# A nanobody against a siroheme decarboxylase AsnC-like protein

The target was a siroheme decarboxylase AsnC-like ligand binding domain-containing protein from an unclassified Candidatus Accumulibacter, or possibly one domain of it: MGGAFVLAAMAVPESDWLRVRAIVDSLPEVAHNYRRESDRNSAFNMWFVLATESAAGIAAAIGRIEERSGLPVFAFPKLREYFVEMKLAVRT

The starting design was a 116-residue nanobody (VHH): QVQLQESGGGLVQAGGSLRLSCAASGNTSSINKMGWYRQAPGKEREFVAGISDVRTFYADSVKGRFTISRDNAKNTVYLQMNSLKPEDTAVYYCAAASLDYPGLYWGQGTQVTVSS

Predicted starting complex, target first:
């Protein structure tokens, strides 16, 4: 049972990809980490879901990823509005 | 909708300085991060610096030389670029993240050229 659930993204330079992927995947709060090719309207190529007991846990997970990676994490709390786009962009 | 307007680019000799500005307009109340990316010809756009309410971010290649700051209204960000090198030559793009949009808003870019 997850109390809070947020779609998140990062714009990760290719030279940092493996390092940042390992950081993000190391957090137990992270689910569904996947790669998407960036487009002209966004630079985001790494997408994941943060699931925790609370909104405070979401902010803490974001902070840890930002501290360890040195890159900003972008959260989209209006998940329902973006769910269709996320599903269409996923490559299995 | 958010519009971004960069200014301050130009030609400068190596070792010189430039200060870039980016003003946001439109629906700015939901902007939570702003920053700078750059793109040299034939290369992908790369992160340079960013600022939020809680921290600043710098690419390793610019740490100690570039400083990002933001005005009190949080609608304008600045990039002070010191000790410029020819490898800093690129189009610099302002970017803004809003809670209402799953992407970045981009400015049109401003050219920075550092001659040796």
């Amino acid at each position: 049972m997850g109390g809070a659930f947020v779609l998140a993204a990062m714009a990760v330079p290719e030279s940092d990809w493996l390092r940042v992927r390992a950081i993000v995947d190391s957090l137990p709060e992270v689910a569904h980490n996947y790669r998407r090719e960036s487009d002209r309207n966004s630079a985001f190529n790494m997408w994941f879901v943060l699931a925790t007991e609370s909104a405070a846990g979401i902010a803490a997970a974001i902070g840890r990823i930002e501290e360890r990676s040195g890159l900003p994490v972008f959260a989209f709390p209006k998940l329902r509005e973006y769910f269709v786009e996320m599903k269409l962009a996923v490559r299995t | 909708q958010v519009q971004l307007q960069e200014s301050g680019g130009g030609l400068v000799q190596a070792g010189g300085s430039l200060r870039l500005s980016c003003a946001a307009s439109g629906n700015t109340s939901s902007i939570n991060k702003m920053g700078w990316y750059r793109q040299a010809p034939g290369k992908e756009r790369e992160f340079v610096a960013g600022i939020s309410d809680v921290r600043t971010f710098y690419a390793d290649s610019v740490k100690g030389r570039f400083t990002i700051s933001r005005d009190n209204a949080k609608n304008t960000v600045y990039l002070q670029m010191n000790s410029l090198k020819p490898e800093d030559t690129a189009v610099y793009y302002c970017a803004a993240a809003s809670l209402d949009y799953p992407g970045l808003y981009w400015g049109q870019g401003t050219q920075v050229t550092v001659s040796s």

All structures and changes in binding were computed, and none was checked by experiment. Numbering runs sequentially along each chain, without an antibody scheme.

The target's site combined acidic Glu66, a largely hydrophobic loop from Leu71 to Leu79, Tyr82, and a stretch from Asn41 to Trp47. The binder's Lys33 (CDR1) and Arg55 (CDR2) formed salt bridges with Glu66, while its Phe47 and Phe57 covered target Leu71 and Pro72. In CDR3, Pro102 lay against target Phe76 and Tyr82, and Leu104 against target Phe44 and Phe74.

Each candidate was made from and compared with the working design, the best so far.

## 1. Arg55Lys, Tyr101Arg, Leu104Asp

Arg55Lys, Tyr101Arg and Leu104Asp together were predicted to destabilize the complex greatly and were dropped. No reliable pose emerged. Aspartate at 104 would put a charge against two target phenylalanines, a plausible penalty, though the other replacements may have contributed.

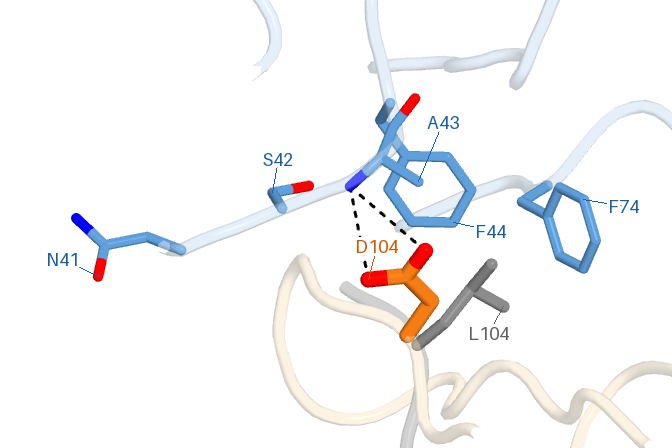
Leu104Asp is shown near target Phe44 and Phe74, with the old side chain gray, the new one orange and the target's residues blue. Each close-up shows one of several predicted models, with close polar atoms joined by dashes; the text goes by what most predictions agree on, which may be fewer bonds.

## 2. Arg55Thr

With Arg55Thr alone, predicted binding was weaker, so arginine stayed. The candidate could not be placed with confidence, but threonine is short and neutral and cannot reproduce the salt bridge to target Glu66.

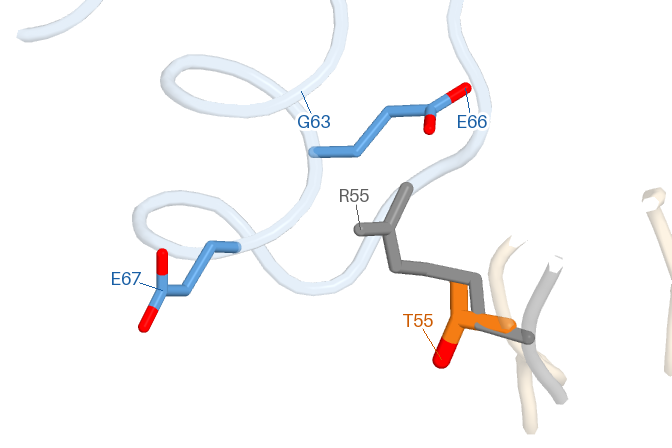
Arg55Thr is shown with target Gly63, Glu66 and Glu67.

## 3. Arg55Leu

Arg55Leu was predicted to bind more weakly and was set aside. Its pose was also uncertain. Leucine offers more hydrocarbon than threonine, yet neither substituted for arginine, suggesting that reach and positive charge mattered beside target Glu66.

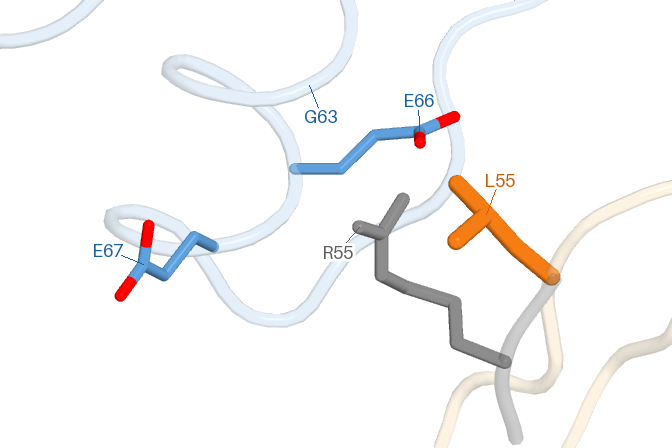
Arg55Leu appears beside target Gly63, Glu66 and Glu67.

## 4. Ser98Val, Tyr101Asp, Pro102Phe

The CDR3 replacements Ser98Val, Tyr101Asp and Pro102Phe gave weaker predicted binding and were not kept. Ser98 and Tyr101 had only grazed the target, whereas Pro102 had rested on two of its aromatic rings. Losing proline's compact, rigid shape may have disturbed the loop, but no dependable structure showed this.

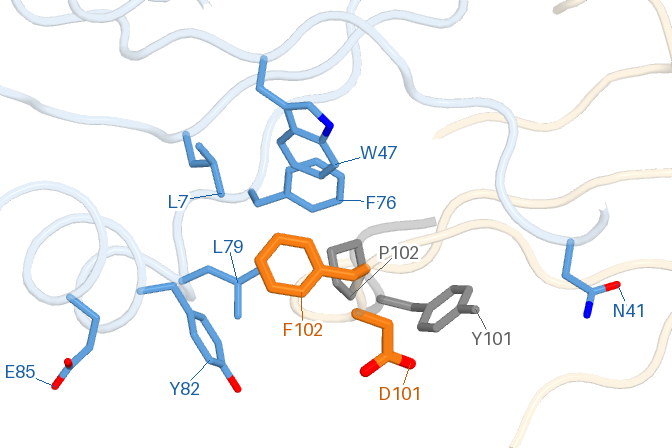
Pro102Phe and Tyr101Asp are shown with target Trp47, Phe76, Leu79 and Tyr82.

## 5. Ser52Gly, Leu99Ser, Gly103Phe

Ser52Gly, Leu99Ser and Gly103Phe were predicted to stabilize the complex, and all three entered the working design. Binder position 52 in CDR2 had no consistent contact before or after, and 99 remained peripheral. Where Gly103 had skimmed the surface, Phe103 pressed against target Ser42. That packing may have helped, though it was not tested separately. Meanwhile, binder Phe47 lost its contact with target Pro72, and binder Trp106 with target Ala43.

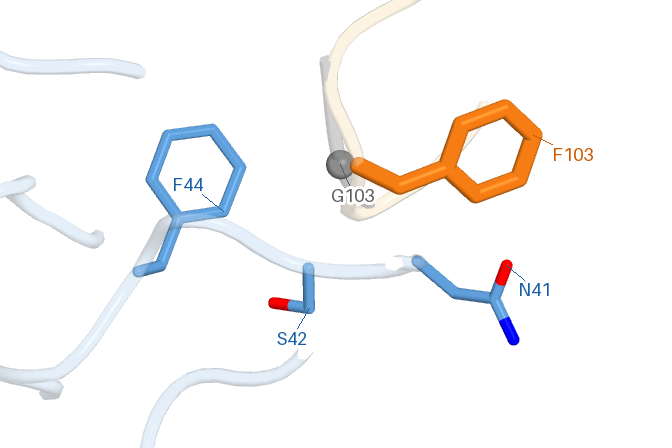
Gly103Phe is shown beside target Asn41, Ser42 and Phe44.

## 6. Ser99Gly, Tyr101Arg, Pro102Asp

Combining Ser99Gly, Tyr101Arg and Pro102Asp made predicted binding much weaker, and the working design stood. Pro102 had by now nestled among target Trp47, Phe76, Leu79 and Tyr82. Such surroundings would probably compensate aspartate poorly for the water it must shed, although the candidate had no trustworthy pose and its replacements could not be judged individually.

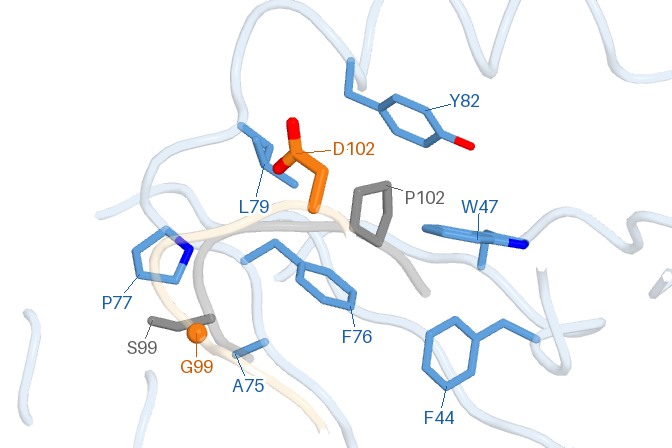
Pro102Asp and Ser99Gly are laid onto the earlier design's pose, near target Trp47, Phe76, Pro77 and Tyr82.

## 7. Phe57Leu

The Phe57Leu candidate was predicted to bind more tightly and became the working design. In CDR2, leucine preserved the ring's contacts with target Glu66, Leu71 and Pro72 and added Gly70. Binder Phe47 regained target Pro72, while Lys33 stopped packing there and Arg55 lost packing against Glu66 but kept its salt bridge. A smaller hydrophobic side chain may have let this region settle more comfortably.

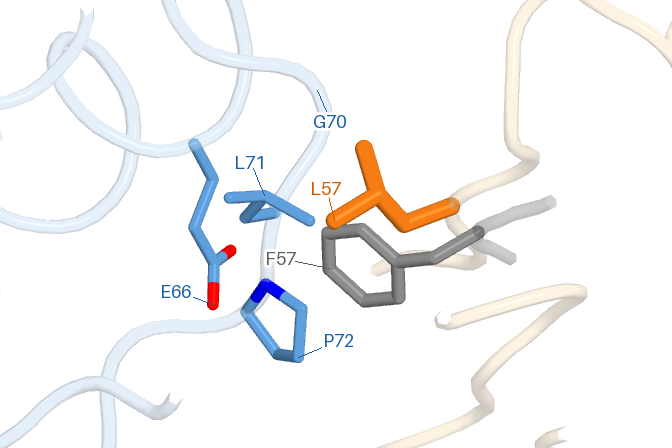
Phe57Leu is shown with target Glu66, Gly70, Leu71 and Pro72.

## 8. Ser98Thr

Ser98Thr left predicted binding essentially unchanged and was not adopted here. Both side chains only brushed target Phe76, so the extra methyl group apparently had little to do. A backbone hydrogen bond from binder Pro102 to target Ser42 disappeared without evident cost.

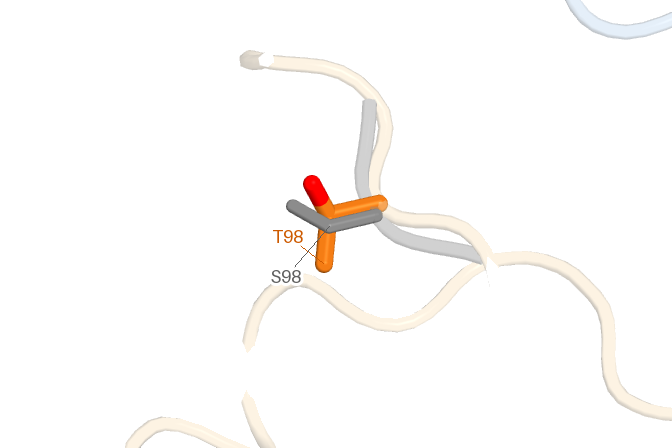
Ser98Thr is shown with no target residue close enough to be drawn.

## 9. Leu57Phe, Ser98Pro, Leu104Trp

Leu57Phe, Ser98Pro and Leu104Trp were predicted to destabilize the complex severely and were discarded. With no credible pose, several explanations remained. The first reversed a favorable replacement, proline could distort CDR3, and tryptophan might crowd target Phe44 and Phe74, where leucine had fitted.

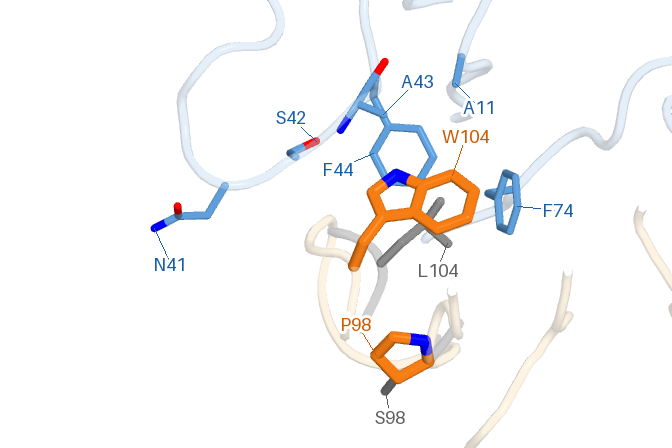
Leu104Trp and Ser98Pro appear with target Ala43, Phe44 and Phe74.

## 10. Asn32Glu, Ala97Gly, Ser98Thr

With Asn32Glu, Ala97Gly and Ser98Thr, predicted binding was stronger, and all three were carried forward. Glu32 in CDR1 and Thr98 gained faint contact with target Ala75, while Gly97 gave up most of alanine's contact with target Phe74. Binder framework residue Glu44 gained a hydrogen bond to target Ser15, perhaps through a small shift in seating. Ser98Thr alone had been neutral, which pointed to the other replacements or to the combination.

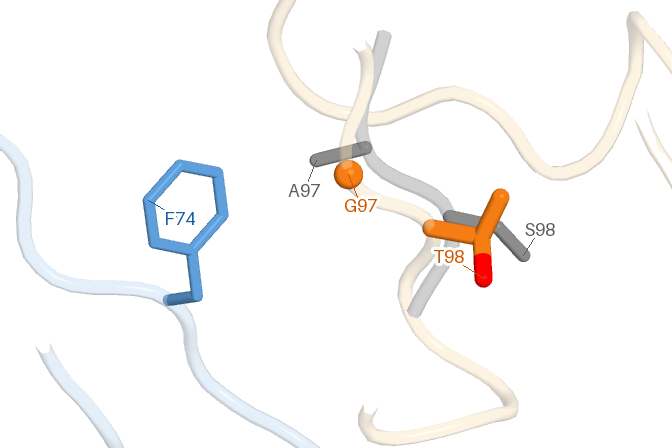
Ala97Gly and Ser98Thr are shown near target Phe74.

## 11. Ser99Arg, Tyr101Phe, Phe103Ser

Ser99Arg, Tyr101Phe and Phe103Ser made little difference to predicted binding and were not retained. Binder positions 99 and 101 stayed marginal. Ser103 lost phenylalanine's contact with target Asn41, kept Ser42 and hydrogen-bonded to the backbone of Ala43. Binder Pro102 recovered its bond to target Ser42 but stopped packing against Phe76, and binder Glu44 lost a bond to target Ser15. These gains and losses may have cancelled.

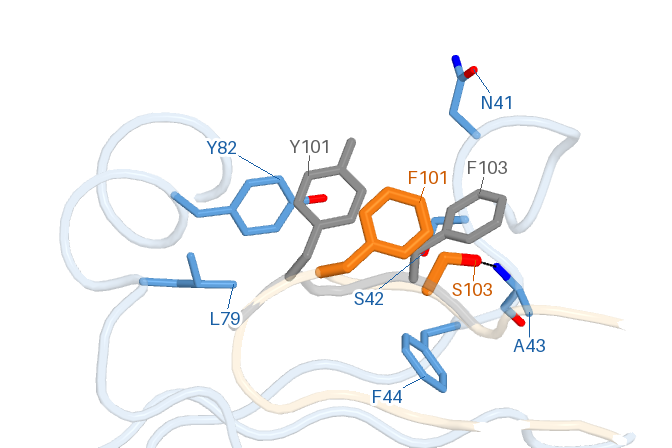
Phe103Ser and Tyr101Phe are shown with target Asn41, Ser42, Ala43 and Leu79.

## 12. Lys33Gln, Arg55Glu, Ser99Met

The candidate carrying Lys33Gln, Arg55Glu and Ser99Met was predicted to bind far more weakly and was rejected. Its placement was unresolved, but both positive partners of target Glu66 were gone, and one had become a like charge. Lost salt bridges and added repulsion were the likely explanation.

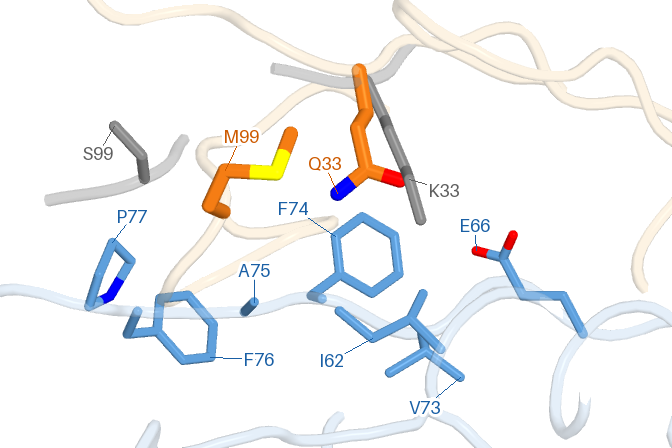
Lys33Gln and Ser99Met are laid onto the earlier design's pose, near target Glu66, Val73, Phe74 and Phe76.

## 13. Leu57Val, Pro102Leu, Phe103Tyr

After Leu57Val, Pro102Leu and Phe103Tyr, predicted binding was much weaker, so none was kept. Leu57 had by then rested on target Glu66 and Pro72; valine exchanged Pro72 for Gly70 and Leu71. Leu102 lost target Tyr82, while Tyr103 preserved phenylalanine's contacts. Binder Phe47 and Arg55 gained packing on target Gly70 and Gly63, respectively. Since 57 and 102 stayed hydrophobic, shape or loop rigidity may have been the issue.

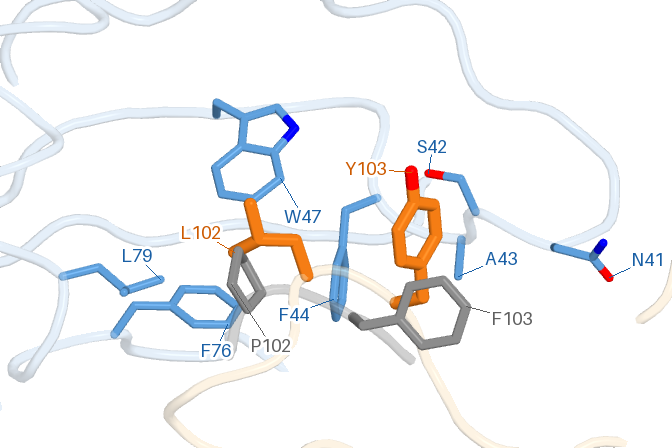
Pro102Leu and Phe103Tyr appear with target Asn41, Ser42, Trp47, Phe76 and Leu79.

## 14. Leu57Phe

Leu57Phe on its own was predicted to destabilize the complex, and leucine remained. The ring added target Gly70 and Leu71, and binder Lys33 and Arg55 regained their earlier packing. However, binder Glu44 lost its hold on target Pro13, Glu14 and Ser15. The larger side chain may have shifted the nanobody, gaining local contact at a cost elsewhere.

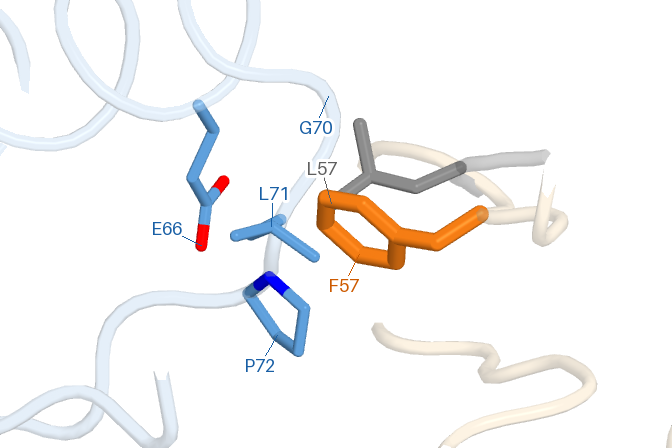
Leu57Phe is shown against target Glu66, Gly70, Leu71 and Pro72.

## 15. Ser99Ala

For Ser99Ala, predicted binding was about the same, and serine stayed. Both residues lightly touched target Ala75, Phe76 and Pro77, and alanine also grazed Leu79. The hydroxyl group seemed dispensable at this edge.

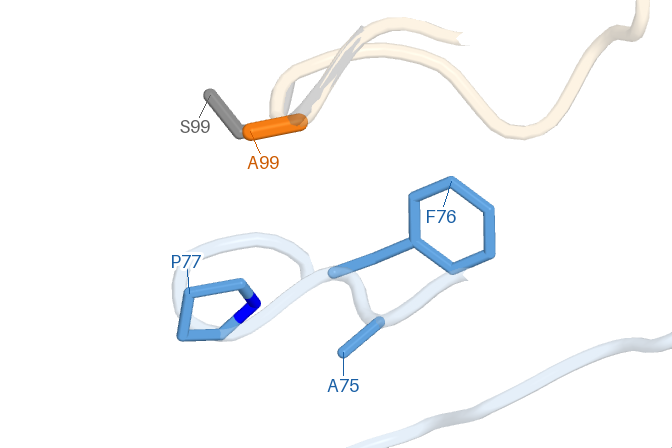
Ser99Ala appears near target Ala75, Phe76 and Pro77.

## 16. Gly97Phe

Gly97Phe was predicted to destabilize the complex greatly and was not kept. Glycine had sat just within reach of target Phe74, where alanine had once packed. There was probably no room for an aromatic ring, although no reliable pose confirmed a clash.

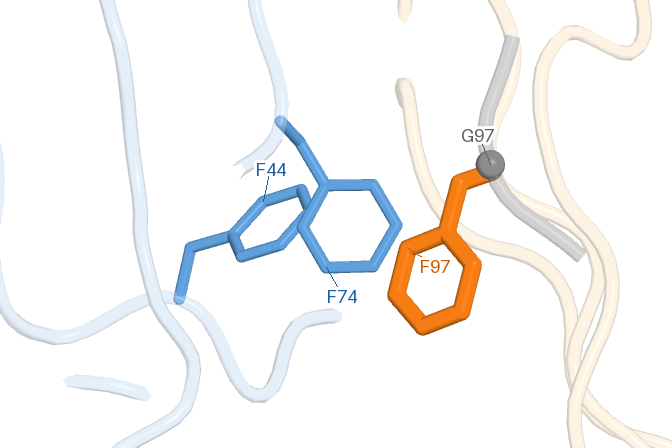
Gly97Phe is shown with target Phe44 and Phe74.

## The final design and what the target favored

Candidate 10 was the best overall and was predicted to bind much more tightly than the start, with moderate confidence in its modelled interface. It carried Asn32Glu, Ser52Gly, Phe57Leu, Ala97Gly, Ser98Thr, Leu99Ser and Gly103Phe.

Final sequence: QVQLQESGGGLVQAGGSLRLSCAASGNTSSIEKMGWYRQAPGKEREFVAGIGDVRTLYADSVKGRFTISRDNAKNTVYLQMNSLKPEDTAVYYCAAGTSDYPFLYWGQGTQVTVSS

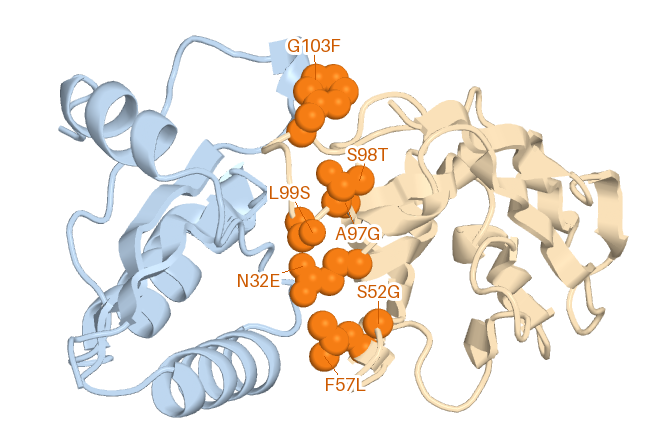
The final complex is shown with the target pale blue, the binder pale orange and the side chains that differ from the start as orange spheres.

The predictions favored long, positive side chains facing target Glu66: binder Lys33 and, on more direct evidence, Arg55. Beside them, the target's Leu71 and Pro72 patch suited binder Phe47, with leucine preferred over phenylalanine at 57. Binder Glu44 added polar contacts around target Ser15.

In CDR3, the favored design set compact, hydrophobic Pro102 and Leu104 against the target's aromatic rings, though these positions were only replaced alongside others. It kept 97 small, while 98 and 99 tolerated modest changes, and 103 accepted phenylalanine or, in one combination, serine. The predictions argued against removing the positive charges near target Glu66, placing acids at binder 102 or 104, and adding bulk at 97 or, less certainly, at 102 and 104.